# A nanobody against a Shewanella RNA 2',3'-cyclic phosphodiesterase

Target sequence: MQNTTKRLFLGFSVKKTLHCQFIDIQQKLTPYINTEALTVLQPNIHITLGFLGQVKISCIPALLAEVDSLYKPSFELMLSAISWWQKPQIICLQGQANASLLAMASDVAQIAAKFDLYQHSYSYCPHTTLFRQATNLALPQHPIKGLHDKLPIHVSVSQLHLYESCNTTSGVQYDILHSWQLEQDQQTQK

Starting nanobody: QVQLVESGGGLVQAGGSLRLSCAASGFTYRILALRWYRQAPGKEREWVAAIYVPLELIYYADSVKGRFTISRDNAKNTVYLQMNSLKPEDTAVYYCNVKELDDDDTLHDYWGQGTQVTVSA

In silico complex, binder last:
């Protein structure tokens, strides 16, 4: 009847000016992937910071207060590697987190633990998912023209979002419920 | 062009009431939050109350809880702060704040010019 929880995660959006680069890579990868794999739609392109799982609506105020108090520096990310993560069955572009991003990921994990929320056992690895339900990836041993020469994709990140993951009739949809401006990092200025 | 105009401030005796208004115009995208802040002389700006719009949640700072009520009139694009049982400690310039998310998921923070509230003993 009344919804008592929301399926939430913290993450970063990718600017629309970059979306065509992700779509091009998806198109170039498609011949090498199982036909039933699901291409991530353009509105769902993002970088996850921390998955929170099912969160009671009554807990959201305190969760927001915890995120409000975090140090949240802006950062740059190079998505440079095509990776197939076999267990979750995703194909993604993978980057490496700098110290600031690792600290934010660790802070979110500590908040999740404080609220007895979802915990994962993996080290944080920033990535953008390109395909789900990917049970096969058979790339040639040589670089693919129009694919590997388009990497890395350089992403500048200046906002953090609280996303709700909703199942709809046309697939999964991510709705932004709240946002924070990331700060310029005075200690790590570029 | 986005504009926020606060009104309704003034001088009031302790125990009195005031209603602040923030008329908002020029927004074309998603409003995520509608908030009131205040700044007393010589102090840092502090948060007072918020409406988080997609979450449908309302919050108050402990110092004003039970005395202040934030509300919104969507038809007039106006945010209100009803302030009851006012204390001299509530004396400050009150600022309206709006968080807007544009169609490229860029967050914009907008601030009004502020309205003075003075509570006499």
């Amino acid at each position: 009847m009344q919804n008592t929880t929301k399926r939430l995660f913290l993450g970063f959006s990718v600017k629309k000016t970059l979306h065509c680069q992700f779509i091009d890579i998806q198109q170039k990868l498609t011949p090498y992937i199982n036909t039933e794999a699901l291409t991530v739609l353009q509105p769902n392109i993002h970088i996850t910071l921390g998955f929170l799982g099912q969160v009671k609506i009554s807990c959201i105020p305190a969760l927001l207060a915890e995120v409000d108090s975090l140090y949240k520096p802006s950062f740059e990310l190079m998505l440079s590697a095509i990776s197939w993560w076999q267990k979750p069955q995703i194909i993604c572009l993978q980057g490496q987190a700098n110290a600031s991003l690792l600290a934010m990921a660790s802070d979110v994990a500590q908040i999740a633990a404080k609220f007895d929320l979802y915990q994962h056992s993996y080290s944080y690895c920033p990535h953008t998912t390109l395909f789900r339900q990917a049970t096969n990836l058979a790339l040639p041993q040589h670089p693919i023209k129009g694919l590997h020469d388009k990497l890395p994709i350089h992403v500048s990140v200046s906002q953090l979002h609280l996303y709700e993951s909703c199942n709809t009739t046309s697939g999964v949809q991510y709705d932004i419920l709240h946002s924070w401006q990331l700060e310029q990092d005075q200690q790590t200025q570029k | 062009q986005v504009q926020l105009v606060e009104s309704g401030g003034g001088l009031v005796q302790a125990g009195g009431s005031l209603r602040l208004s923030c008329a908002a115009s020029g927004f074309t995208y998603r409003i995520l939050a509608l908030r009131w802040y205040r700044q007393a002389p010589g102090k840092e700006r502090e948060w007072v109350a918020a409406i988080y719009v997609p979450l449908e949640l309302i919050y108050y700072a402990d110092s004003v809880k039970g005395r202040f009520t934030i509300s919104r009139d969507n038809a007039k694009n106006t945010v209100y702060l009803q302030m009851n049982s006012l204390k001299p400690e509530d004396t400050a310039v009150y600022y309206c704040n709006v968080k807007e998310l544009d169609d490229d998921d860029t967050l914009h923070d907008y601030w009004g010019q502020g309205t003075q509230v003075t509570v006499s003993a």

The site on this phosphodiesterase has three parts. The nanobody's CDR2 rests on a helical patch around target Ile60, Pro61 and Leu64. All three CDRs meet a strand running from target Ile176 to Gln181, and CDR3 also reaches target Ser13, Lys15 and Lys16. Numbering is sequential along each chain and follows no antibody scheme.

Every structure and binding effect here is inferred by computation, not observed. Each design mutates the nanobody and is compared with the parent, the best design so far.

## Along the strand and the helical patch

Is predicted binding diminished with isoleucine in place of Leu101 and asparagine in place of Asp105, both in CDR3?

Result: No, it is enhanced, and both mutations enter the parent. Residue 101 still packs against target Ile176, and residue 105 against target Ser13 and Ile176. A reshaped hydrophobic side chain or the loss of a charge beside Ile176 might help, but the unchanged contacts cannot tell us which.

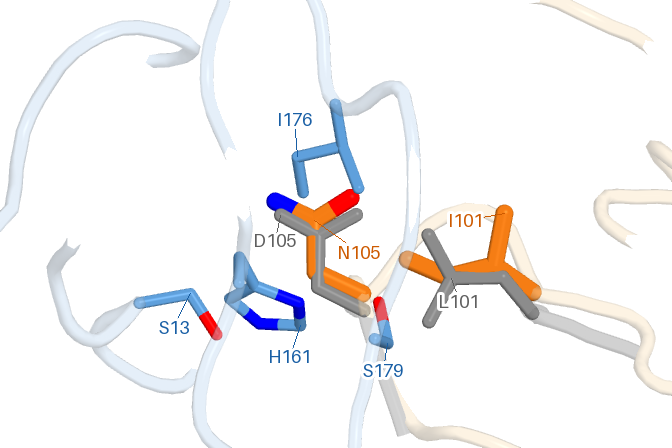
Ile101 and Asn105 near target Ser13 and Ile176, with old side chains gray, new ones orange and target residues blue. These views use one predicted model apiece and draw its polar contacts as dashes; the discussion ignores those that don't recur across predictions.

Is the predicted effect on affinity positive, negative or null with isoleucine in place of Leu57 and tyrosine in place of Leu107?

Result: Strongly negative, with no reliable pose. In the parent, CDR2's Leu57 lies on target Ile57, Ile60 and Pro61, and CDR3's Leu107 on target Gln159 and Ser179 through Gln181. Either earlier branching or a bulky ring could spoil those fits.

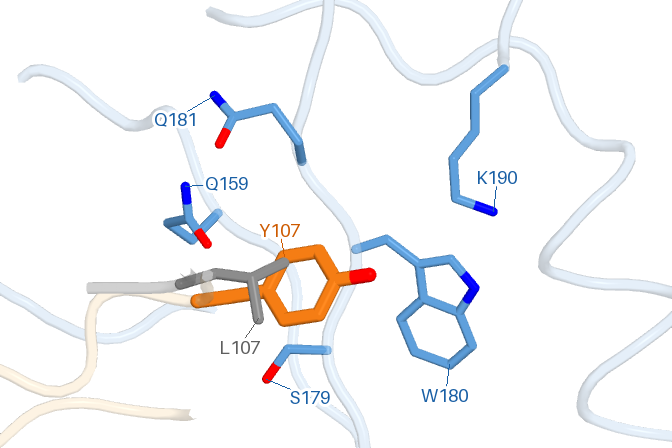
Tyrosine in place of Leu107, near target Gln159, Ser179, Trp180 and Gln181.

Does the modelled nanobody bind more tightly or more loosely with threonine in place of Tyr52, asparagine in place of Lys99 and histidine in place of Leu107?

Result: Far more loosely. Thr52 only grazes target Leu64 and His178, where the tyrosine packs. Asn99 gives up lysine's packing on target His178 and its hydrogen bond to the Ser179 backbone. His107 adds hydrogen bonds to target Gln159 and Gln181, but the design falls behind despite them.

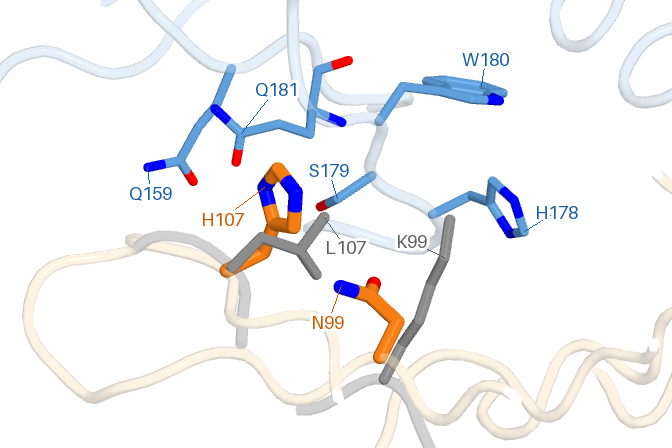
His107 and Asn99 beside target Gln159 and His178 through Gln181.

Which way does computed binding move with isoleucine in place of Leu32, valine in place of Pro54 and valine in place of Leu57?

Result: Sharply downward, and no dependable pose emerges. The parent's Leu32, in CDR1, covers target His178 and Ser179, Pro54 meets target Leu177, and Leu57 sits on the helical patch. All three replacements branch close to the backbone, and losing proline may also loosen CDR2, but their effects cannot be separated.

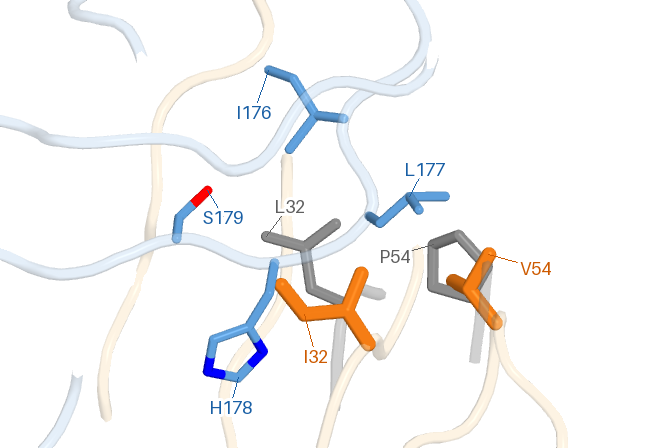
Ile32 and Val54 near target Ile176 through Ser179.

## CDR3 near target Ile176 and Lys16

What would you expect from aspartate in place of Ile101, tyrosine in place of Asp104 and tryptophan in place of Thr106?

Result: Expect much weaker binding, as the model finds no convincing pose. Aspartate puts a charge where Ile101 meets hydrophobic target Ile176. Tyrosine removes an acid that lies against target Lys15 and Lys16 and hydrogen-bonds to the Lys16 backbone. Thr106 only brushes target Gln159 in this parent, though tryptophan needs far more room.

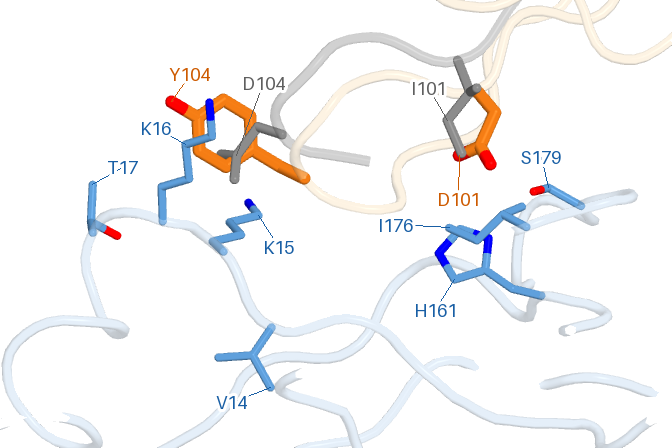
Tyr104 and Asp101 laid onto the parent's pose, near target Lys15, Lys16 and Ile176.

Is predicted binding diminished with just alanine in place of Ile101?

Result: Yes, greatly, and the pose becomes uncertain. Leucine and isoleucine both reach target Ile176, whereas a methyl group is probably too short. Because this mutation stands alone, it is good evidence that the position needs hydrophobic bulk.

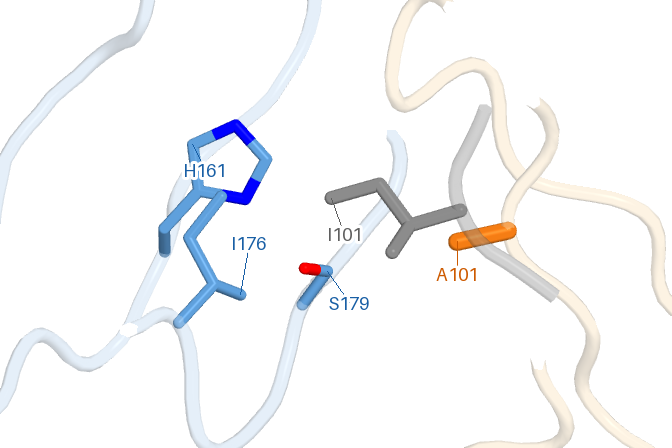
Alanine in place of Ile101, near target His161, Ile176 and Ser179.

Is the computed effect positive, negative or null with phenylalanine in place of Tyr59, arginine in place of Asp104 and threonine in place of Asn105?

Result: Heavily negative, without a trustworthy pose. The parent's Tyr59 rests on target Pro61, and its Asn105 on target Ser13 and Ile176. Arg104 would bring positive charge to target Lys15 and Lys16, so repulsion is plausible, though the other mutations may contribute.

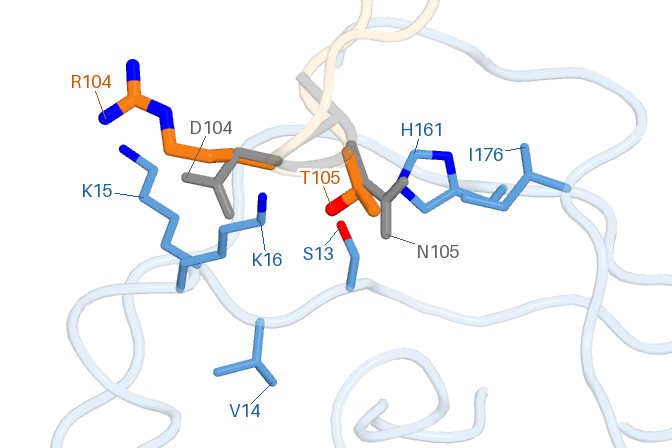
Thr105 and Arg104 laid onto the parent's pose, near target Ser13, Lys15, Lys16 and Ile176.

## Around target His178 and Ser179

Is the nanobody predicted to bind more tightly or more loosely with isoleucine in place of Leu34 in CDR1?

Result: More tightly, so this design becomes the parent. Neither side chain touches the target steadily, and the nanobody's Leu107 even loses its packing on target Gln159. The contacts do not explain the gain, which might come from packing within the nanobody.

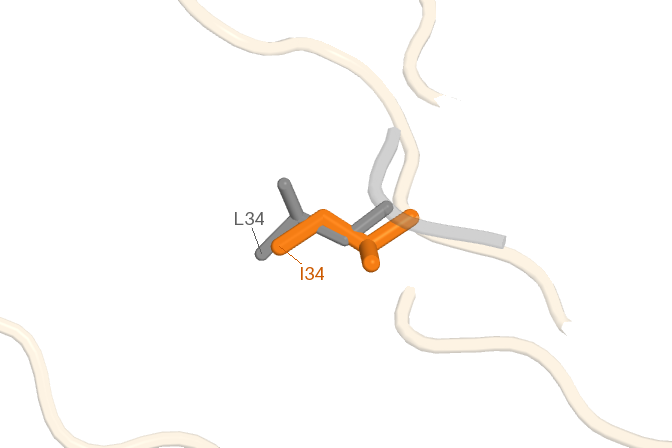
Isoleucine in place of Leu34, with no target residue close enough to draw.

In which direction does modelled binding change with glutamate in place of Leu32?

Result: Steeply downward. Glu32 still packs on target His178 and Ser179 and adds hydrogen bonds to the serine's side chain and backbone. Meanwhile, the nanobody's Lys99 loses its bond to that backbone, and Leu107 leaves target Gln181. The new bonds probably fail to repay the cost of stripping water from a carboxylate.

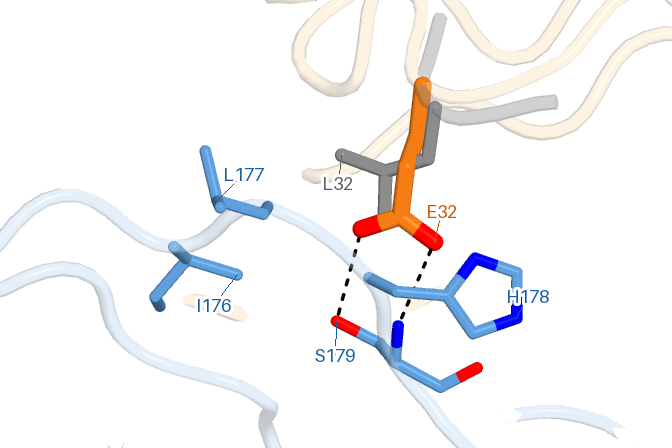
Glutamate in place of Leu32, near target Ile176 through Ser179.

What would you expect from threonine in place of Leu32 and lysine in place of Tyr52?

Result: Expect far weaker binding, with no settled pose in the model. Both parent residues lie against target His178, with Leu32 also on Ser179 and Tyr52 on Leu64. A small polar group and a flexible charged chain are probably poor substitutes for that broad cover.

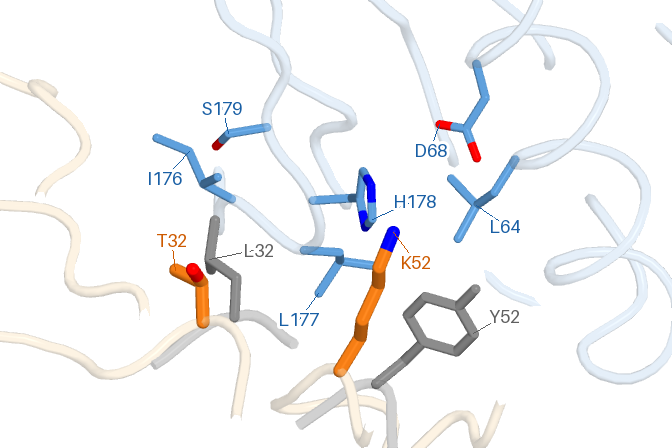
Lys52 and Thr32 near target Leu64, His178 and Ser179.

Is predicted binding diminished with arginine in place of Glu56 and glutamate in place of Lys99?

Result: Yes, severely. Position 56, in CDR2, has no steady contact before or after. Glu99 hardly reaches target Ser179, giving up lysine's backbone hydrogen bond there and its packing on His178. The nanobody's Leu32 also loses both those residues, and Leu55 loses target Lys6, so the disturbance spreads beyond the mutated sites.

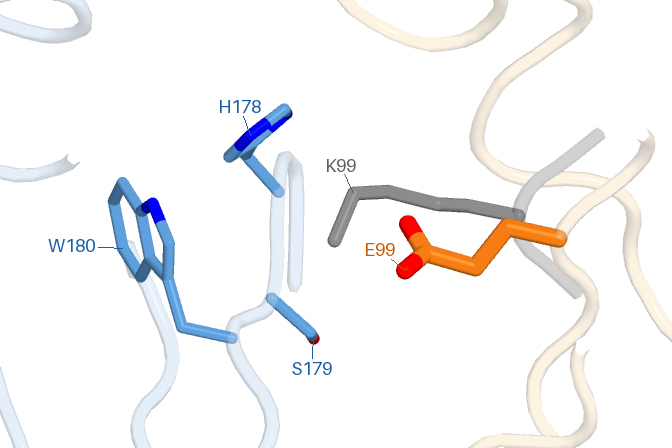
Glutamate in place of Lys99, near target His178, Ser179 and Trp180.

Is the predicted effect positive, negative or null with threonine in place of Ile58, aspartate in place of Lys99 and tyrosine in place of His108?

Result: Positive, and all three mutations pass into the parent. Positions 58 and 108 have no steady target contact either way, and Asp99 drops lysine's contacts with target His178 and Ser179. The contacts leave the gain unexplained. They do suggest that Lys99 is dispensable here, so its loss alone need not explain the earlier setbacks.

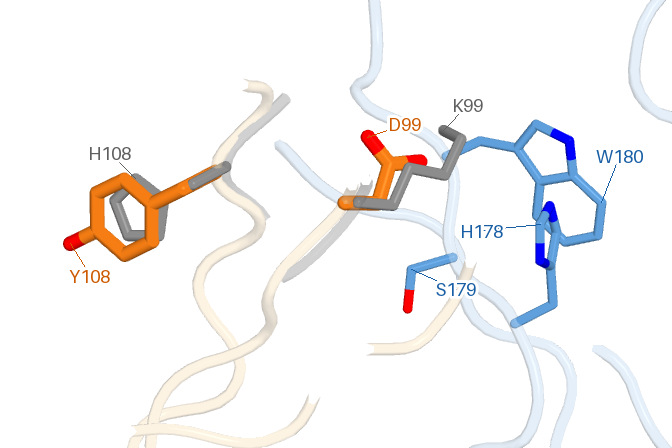
Asp99 and Tyr108 with target His178, Ser179 and Trp180.

## The flanks formed by CDR2 and CDR3

Does the modelled nanobody bind more tightly or more loosely with valine in place of Leu57 and tryptophan in place of Leu107?

Result: Much more loosely, in a shifted pose. Val57 trades target Ile57 and Pro61 for Leu64. Trp107 keeps target Ser179 but trades Trp180 and Gln181 for Gln159 and His161. The nanobody's Arg30 and Asp103 lose hydrogen bonds to target Ile176 and Lys16, respectively, although Asp104 gains a salt bridge to Lys16. Shrinking one contact while enlarging another may reseat the whole binder.

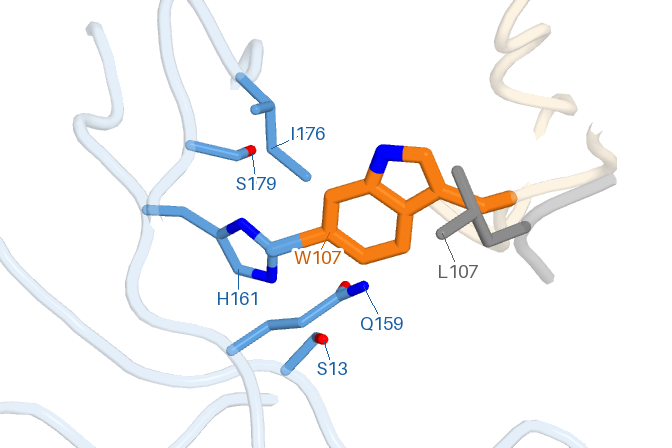
Tryptophan in place of Leu107 near target Gln159, His161 and Ser179, with the old binder laid onto the new pose.

Which way does computed binding move with phenylalanine in place of Tyr52 and aspartate in place of Tyr59?

Result: Downward. Phe52 keeps target Leu64 and His178 and adds Pro61, Asp59 still touches Pro61, and the nanobody's Arg35 gains a hydrogen bond to target His178. The contacts offer no clear cause, but a carboxylate may suit proline's nonpolar ring less well than tyrosine does.

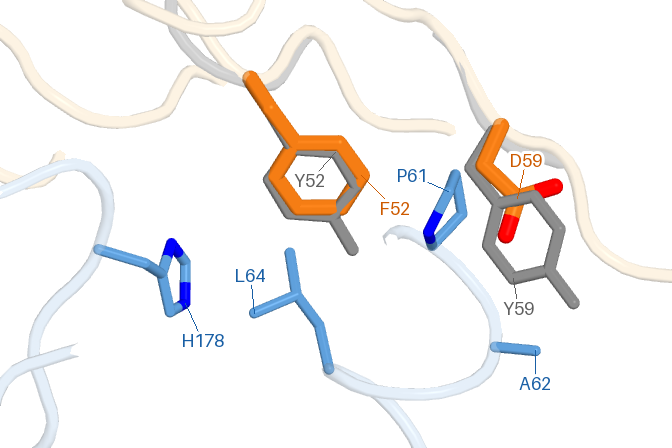
Phe52 and Asp59 near target Pro61, Leu64 and His178.

What would you expect from proline in place of Tyr52 and leucine in place of Asp103?

Result: Expect much weaker binding, with no credible pose predicted. Proline removes the ring that spans target Leu64 and His178 and may distort CDR2. Leucine cannot form the salt bridge that Asp103 makes with target Lys16 alongside a backbone hydrogen bond. Either loss could matter.

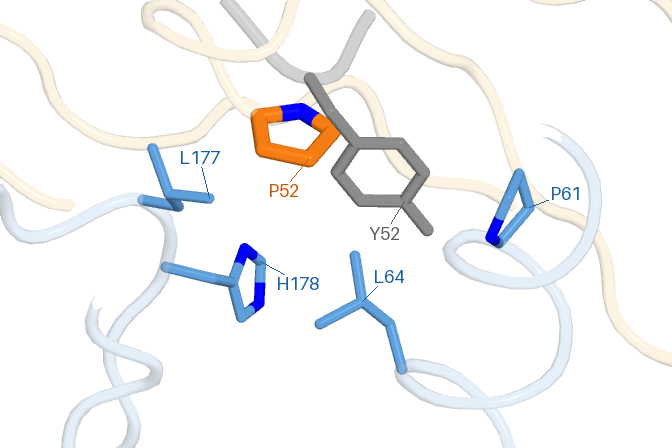
Proline in place of Tyr52, near target Pro61, Leu64, Leu177 and His178.

Is predicted binding diminished with isoleucine in place of Thr106?

Result: Yes, by a large margin. In this parent, Thr106 hydrogen-bonds to target Lys15, whereas isoleucine has no hydroxyl and only skims target Gln159. The salt bridge to target Lys16 passes from Asp103 to Asp104, which loses its packing on Lys15 and its bond to the Lys16 backbone. The hydroxyl probably helps position this stretch of CDR3.

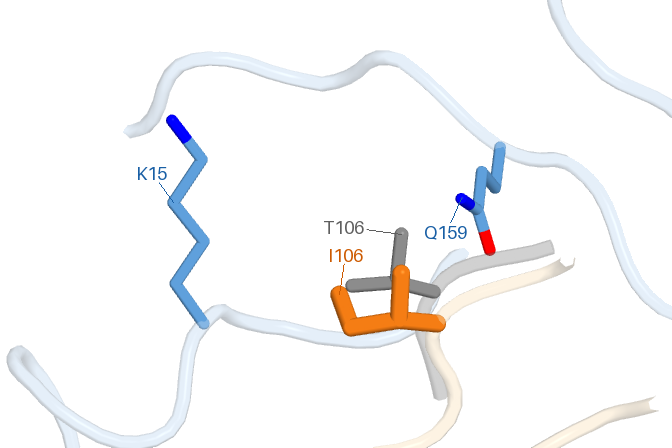
Isoleucine in place of Thr106, near target Lys15 and Gln159.

## What the target wants

The best design carries Ile34, Thr58, Asp99, Ile101, Asn105 and Tyr108. It is predicted to bind far better than the starting nanobody, with a confidently modelled interface.

Final nanobody: QVQLVESGGGLVQAGGSLRLSCAASGFTYRILAIRWYRQAPGKEREWVAAIYVPLELTYYADSVKGRFTISRDNAKNTVYLQMNSLKPEDTAVYYCNVDEIDDDNTLYDYWGQGTQVTVSA

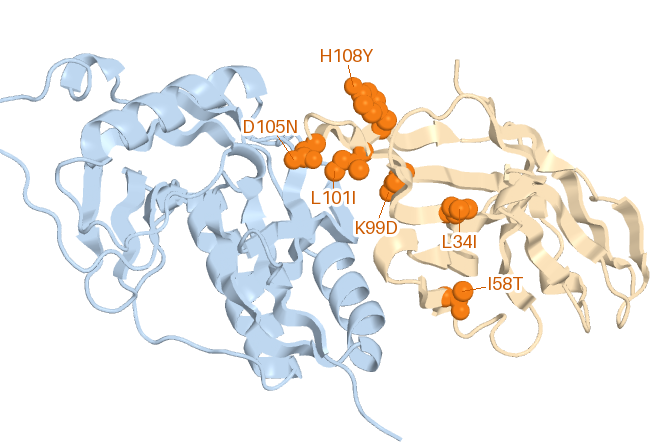
The final complex, with the target pale blue, the binder pale orange and side chains that differ from the start as orange spheres.

Along the target strand, the predictions favor hydrophobic side chains of moderate size: the binder's Ile101 on Ile176, Leu32 on His178 and Ser179, and Leu107 on Ser179 through Gln181. Across the helical patch and neighboring Leu177, they favor keeping the binder's Tyr52, Pro54, Leu55, Leu57 and Tyr59, although these were changed only in combinations and Leu55 never was. Near target Lys15 and Lys16, they favor the acidic Asp103 and Asp104 and the hydroxyl of Thr106, with Asn105 beside target Ser13. Positions without steady contacts, such as the binder's residue 34, can also improve predicted binding.

The predictions argue most directly against alanine at binder position 101, glutamate at 32 and isoleucine at 106. More tentatively, they disfavor rings at 107, isoleucine or valine at 57, and positive charge facing the target's lysines. Here, added hydrogen bonds are no assurance of better predicted binding when they replace a well-fitted hydrophobic side chain.